Student: The target is a winged helix-turn-helix domain-containing protein from Methylicorpusculum sp., possibly just one domain of it.

Target sequence: MILFPPEFGLLEVLMLQVGRVVSKDKIAQCLSTDQKELGDNAIEVYIHRLRKRIKPYDANIRAVRGLRYMLESVAGG

Starting nanobody: DVQLQASGGGSVQAGGSLRLSCVASQNISSNYVLGWYRQVPGSQRERVALIHLKIPVYAGSVEGRFTISRDNAKNSIYLQMNNLKPEDSAVYYCRAASDRTYWGQGTQVTVSS

A model of the two together, with the target as the first chain:
Amino acid sequence: MILFPPEFGLLEVLMLQVGRVVSKDKIAQCLSTDQKELGDNAIEVYIHRLRKRIKPYDANIRAVRGLRYMLESVAGG
Amino acid sequence: DVQLQASGGGSVQAGGSLRLSCVASQNISSNYVLGWYRQVPGSQRERVALIHLKIPVYAGSVEGRFTISRDNAKNSIYLQMNNLKPEDSAVYYCRAASDRTYWGQGTQVTVSS
Repeated sequence: MILFPPEFGLLEVLMLQVGRVVSKDKIAQCLSTDQKELGDNAIEVYIHRLRKRIKPYDANIRAVRGLRYMLESVAGG
Repeated sequence: DVQLQASGGGSVQAGGSLRLSCVASQNISSNYVLGWYRQVPGSQRERVALIHLKIPVYAGSVEGRFTISRDNAKNSIYLQMNNLKPEDSAVYYCRAASDRTYWGQGTQVTVSS
């Protein structure tokens, strides 16, 4: 699948932490944004788009307590 | 520690193809995020392609031209590069990452018009 810098970097961060929760703040830091208030809404939009794009690969991005995310394999390991 | 050896670079005419290979010294299991990056002198290293959880991801600049793959039996990562353009000329580095990040030494790709 083809991704552009914001979404590519976001998915890379989640891939490096597969099976572990990653906070919105950590995601914002890894995407090189200094403005967290903009990053929160943008991150949720990118997560929504990525969920749709990765579904054909038997993968999901789970929301944990609204402020954290985890990339996981749906088919199990 | 994982050591990565990249190869398969060379000189080709625009529109040509190359296949890059990267061999790991140890089993690069599904726990590693595998990828290819490229760098031209004076610029930062840029992402070209990644693969993890059977999800291949590509930069927009290589859309439909490059294919990342892995062969677990050979402990290898590949980048099939088709319809090469002069702007694809760079040193290509493979990477394997988990808690630690390991880089190959790079292989030069030169595409002439």

Where is the site?

Tutor: It spans the target's helical F8, E12, M15 and L16, a strand from M1 to L3, and loop residues including V18 and R20. Nanobody numbering is sequential along the chain. Every structure and outcome here is predicted, not measured.

Student: What does the nanobody mutation A97G, in CDR3, do?

Tutor: The calculation disfavors it. Alanine grazes the target's L16, while glycine makes no lasting contact, though the binder's R95 now reaches L16. Such small differences explain little.

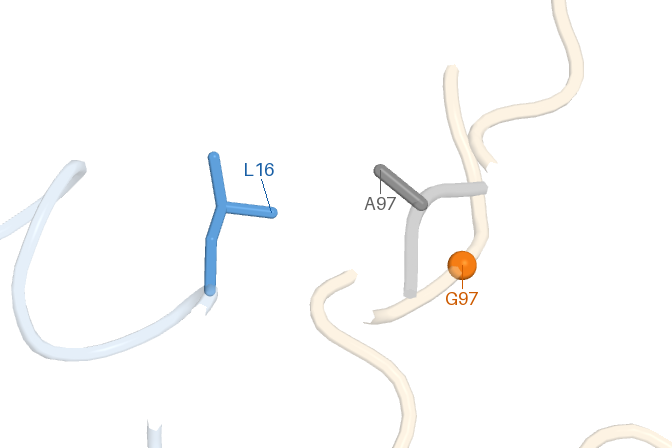
A97G beside target L16, with the old side chain gray, the new one orange and target residues blue. Throughout, dashed lines are the polar contacts of just the one model drawn; the text goes by what most predictions agree on, which may be fewer bonds.

Student: And L50E, in CDR2?

Tutor: It is strongly disfavored. Leucine rests against the target's F8 and E12; with glutamate, no reliable binding arrangement emerges. A negative charge probably suits neither the aromatic ring nor the neighboring acid.

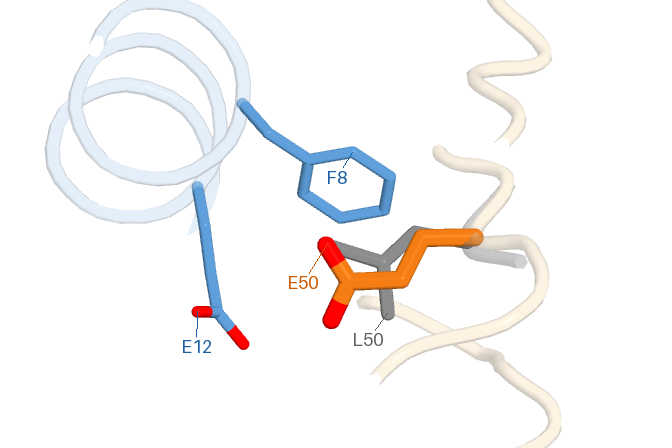
L50E with target F8 and E12.

Student: What about L53R+V57A, both in CDR2?

Tutor: This candidate is disfavored. L53 lies against the target's V18 and L71, whereas arginine finds no stable partner. A57 keeps valine's contacts with target L3 and F8, but the binder's I55 leaves target I54. Lost nonpolar packing may be the cost.

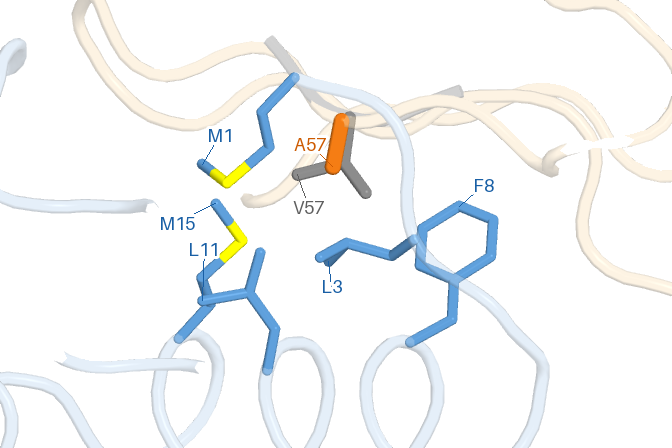
V57A with target M1, L3, F8, L11 and M15.

Student: How does V33M+H52L, spanning CDR1 and CDR2, fare?

Tutor: The calculation favors it, making it the best design so far. Position 33 still touches the target's M15 and L16, and position 52 its M15 and V18. The binder's L53, V57 and R95 gain target S73, M1 and L16, respectively. Methionine and leucine plausibly fit this greasy patch better, though their contributions cannot be separated.

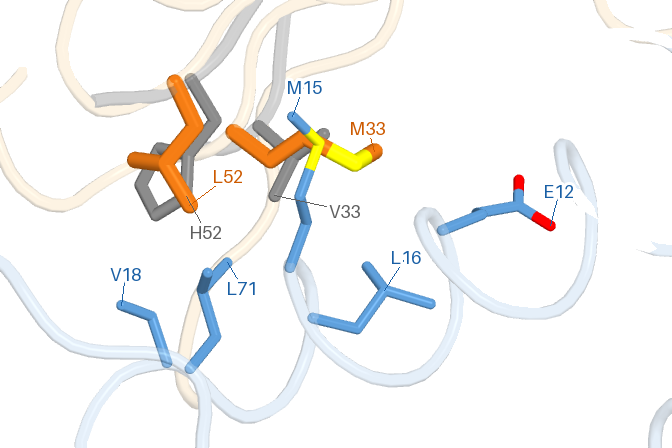
V33M+H52L with target E12, M15, L16, V18 and L71.

Student: On that design, what does I55Y do in CDR2?

Tutor: It is heavily disfavored. Isoleucine nestles among the target's M1, M15, I54 and Y57. Tyrosine keeps only Y57 and adds a hydrogen bond to target D58, while neighboring binder contacts rearrange. The ring seems too bulky here, and one hydrogen bond apparently cannot replace the packing.

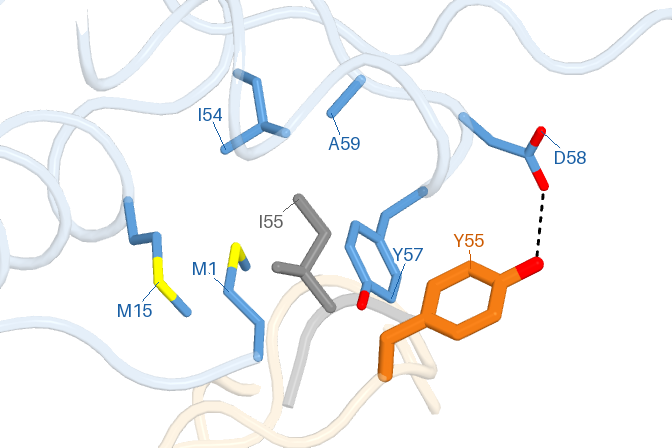
I55Y with target M1, M15, I54, Y57, D58 and A59.

Student: And L53I+I55V?

Tutor: The pair is disfavored by a wide margin. Position 53 keeps the target's S73 but loses L71, and the shorter valine loses target M1 and I54. Both remain hydrophobic, suggesting that shape and reach matter too.

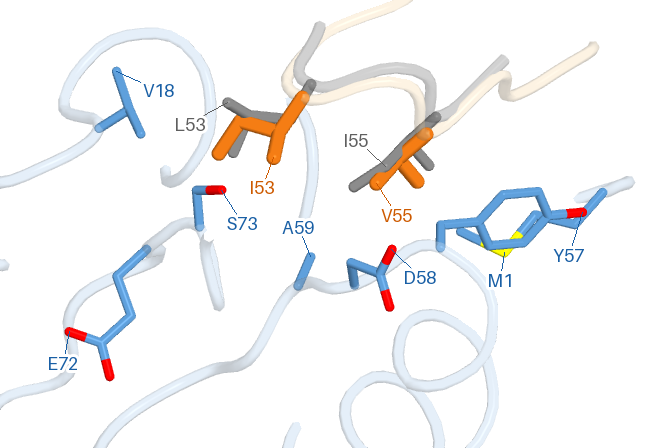
L53I+I55V with target M1, V18, Y57, D58, A59, E72 and S73.

Student: What happens with L50Y+S98Q, in CDR2 and CDR3?

Tutor: It is disfavored. Tyrosine retains leucine's contacts with the target's F8, E12 and M15, adds L11, and hydrogen-bonds to the backbone of F8 and E12. Position 98 only brushes target L16 either way. These richer contacts don't explain the decline.

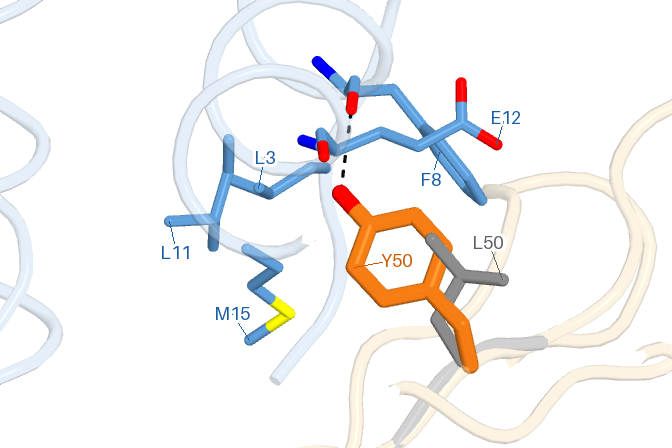
L50Y with target L3, F8, L11, E12 and M15.

Student: What about L52P+I55V?

Tutor: The calculation strongly disfavors it. Proline loses the target's V18, and valine loses its M15 and I54. The nanobody shifts, and its M33, L53 and P56 also shed contacts. Proline may distort CDR2, but the smaller valine could share the blame.

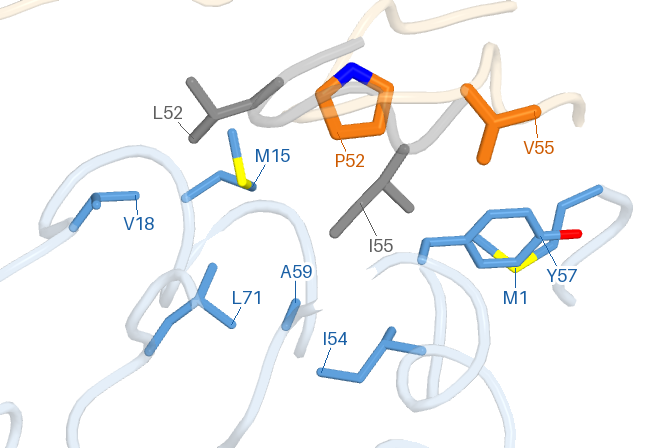
L52P+I55V with target M1, M15, V18, I54, Y57, A59 and L71.

Student: And R95L, in CDR3?

Tutor: That mutation is disfavored. Arginine forms a salt bridge with the target's E12 and touches L16; leucine holds neither. The binder's I55 and V57 also leave target M1. The charge pairing appears to be useful.

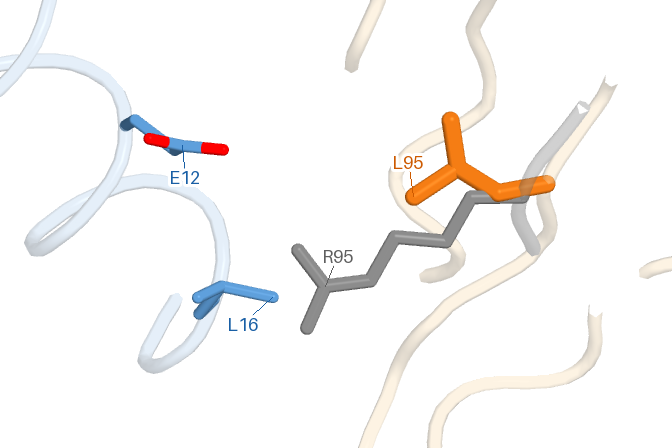
R95L with target E12 and L16.

Student: How about M33H+D99V, in CDR1 and CDR3?

Tutor: It is sharply disfavored. Histidine hydrogen-bonds to the backbone of the target's M15 but gives up L16. Valine cannot make aspartate's salt bridge with target R20 and merely skims it. The binder's L52 and I55 lose some packing too, so several losses may contribute.

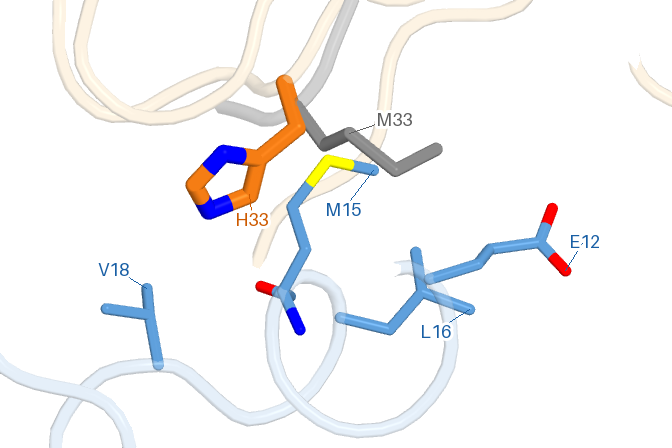
M33H with target E12, M15, L16 and V18.

Student: What does L52Y do?

Tutor: The calculation disfavors it. Tyrosine keeps leucine's contacts with the target's M15 and V18 and adds L71. That offers no clear explanation, though a large ring with a polar tip may fit less comfortably.

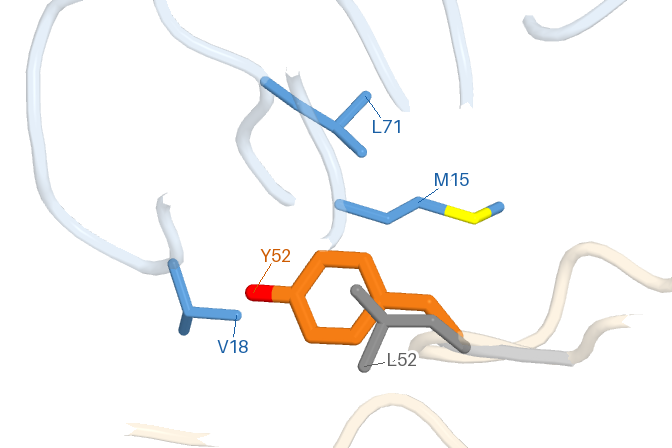
L52Y with target M15, V18 and L71.

Student: And M33E+L52V?

Tutor: It is strongly disfavored. M33 and L52 cover the target's M15, L16 and V18, but after the change no dependable complex is predicted. Glutamate brings charge to a nonpolar patch near target E12, and valine has less reach; either could hurt.

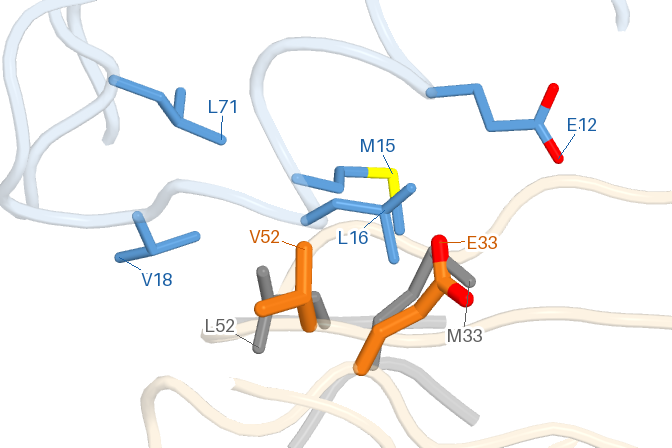
M33E+L52V with target E12, M15, L16, V18 and L71.

Student: What about M33D+L52A?

Tutor: This pair is heavily disfavored. Aspartate keeps the target's M15 but trades L16 for V18, and alanine retains only M15. The salt bridge from binder D99 to target R20 also disappears. An acid and a smaller side chain again seem poor cover for this patch.

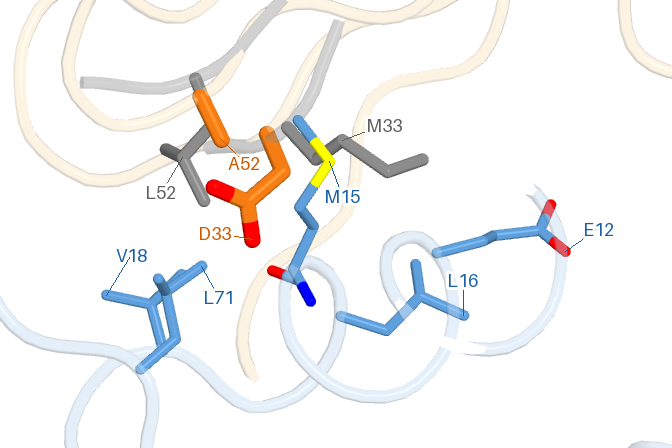
M33D+L52A with target E12, M15, L16, V18 and L71.

Student: How does S98H fare?

Tutor: The calculation is essentially indifferent, so it is not kept. Serine grazes the target's L16; histidine also grazes Q17, V18 and R20, while the binder's R95 lets go of L16. Such glancing contacts seem to count for little.

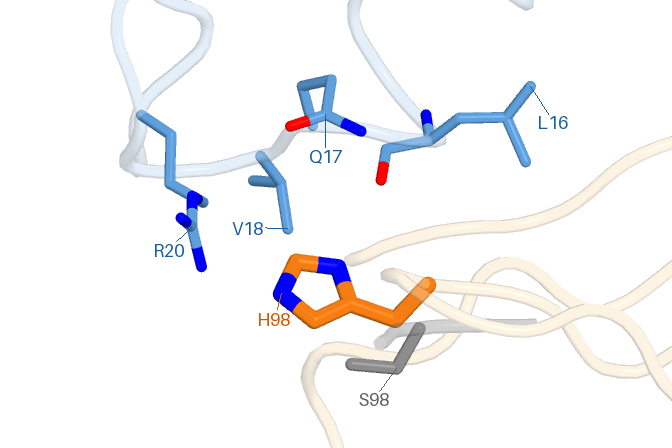
S98H with target L16, Q17, V18 and R20.

Student: What about L53R+V57A again, now on the design carrying V33M+H52L?

Tutor: Here it is favored and becomes the best design so far. Arginine gives up the target's L71, but hydrogen-bonds to the backbone of S73 and lies against S73 and A75. Alanine keeps target L3 and F8 while losing M1. The binder's I55 exchanges target M1 and I54 for A59. Since this pair is disfavored on the starting design, its effect depends on context: V33M+H52L may position CDR2 so that arginine finds a partner.

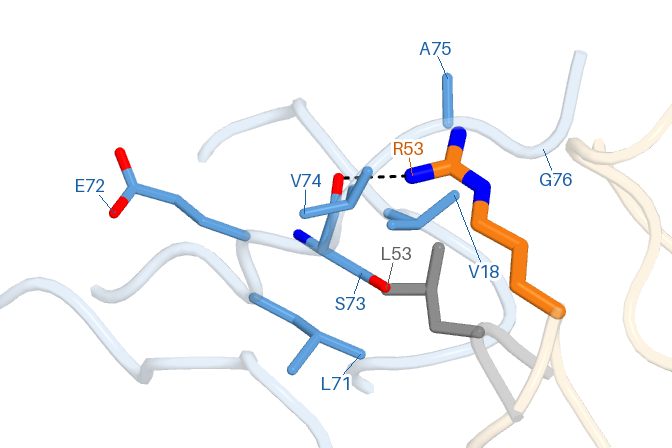
L53R with target V18, L71, E72, S73, V74, A75 and G76.

Student: And P56I, in CDR2?

Tutor: The calculation favors it, so it is kept. Isoleucine preserves the backbone hydrogen bond to the target's M1 but loses proline's contact with target Y57. Meanwhile, the binder's K54 gains a salt bridge with target D58, and its I55 reaches target L71. Removing proline's constraint may let these neighbors settle better.

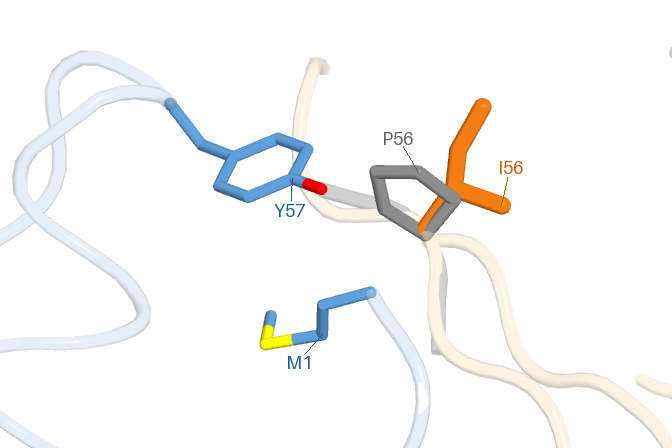
P56I with target M1 and Y57.

Student: Which design is best overall?

Tutor: The one carrying V33M+H52L+L53R+V57A+P56I. It is strongly favored over the start, and its interface is predicted with confidence.

Final sequence: DVQLQASGGGSVQAGGSLRLSCVASQNISSNYMLGWYRQVPGSQRERVALILRKIIAYAGSVEGRFTISRDNAKNSIYLQMNNLKPEDSAVYYCRAASDRTYWGQGTQVTVSS

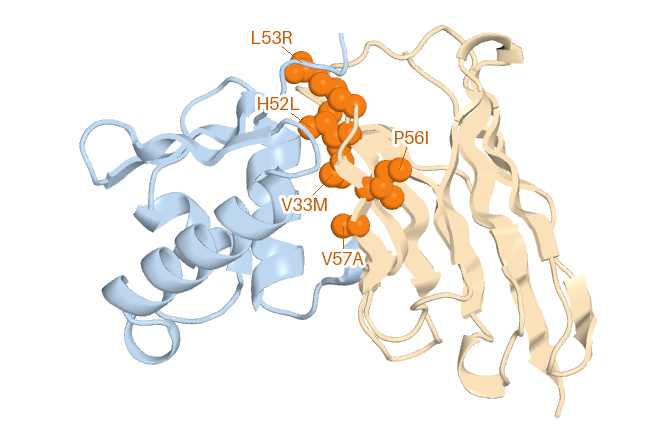
The final complex, with the target pale blue, the binder pale orange and side chains that differ from the start as orange spheres.

Student: So what does this target want from a binder?

Tutor: The predictions favor a nonpolar center of medium-sized side chains: the binder's M33, L50, L52 and I55, covering the target's F8, L11, M15, L16 and V18. Around it they favor complementary charges, with binder R47 and R95 pairing with target E12, D99 with R20, and K54 with D58. The binder's Y37 also hydrogen-bonds to target E12.

Backbone hydrogen bonds from binder I56, Y58 and G60 hold the target's strand at M1 and L3. Isoleucine is preferred to proline at binder position 56, and R53 with A57 is favored once M33 and L52 are present.

The predictions argue against acids at binder positions 33 and 50, tyrosine at 50, 52 or 55, shorter side chains at 52 or 55, and removing the charge at 95 or 99, although several of these changes appear only in pairs. Extra contacts alone do not ensure a better prediction.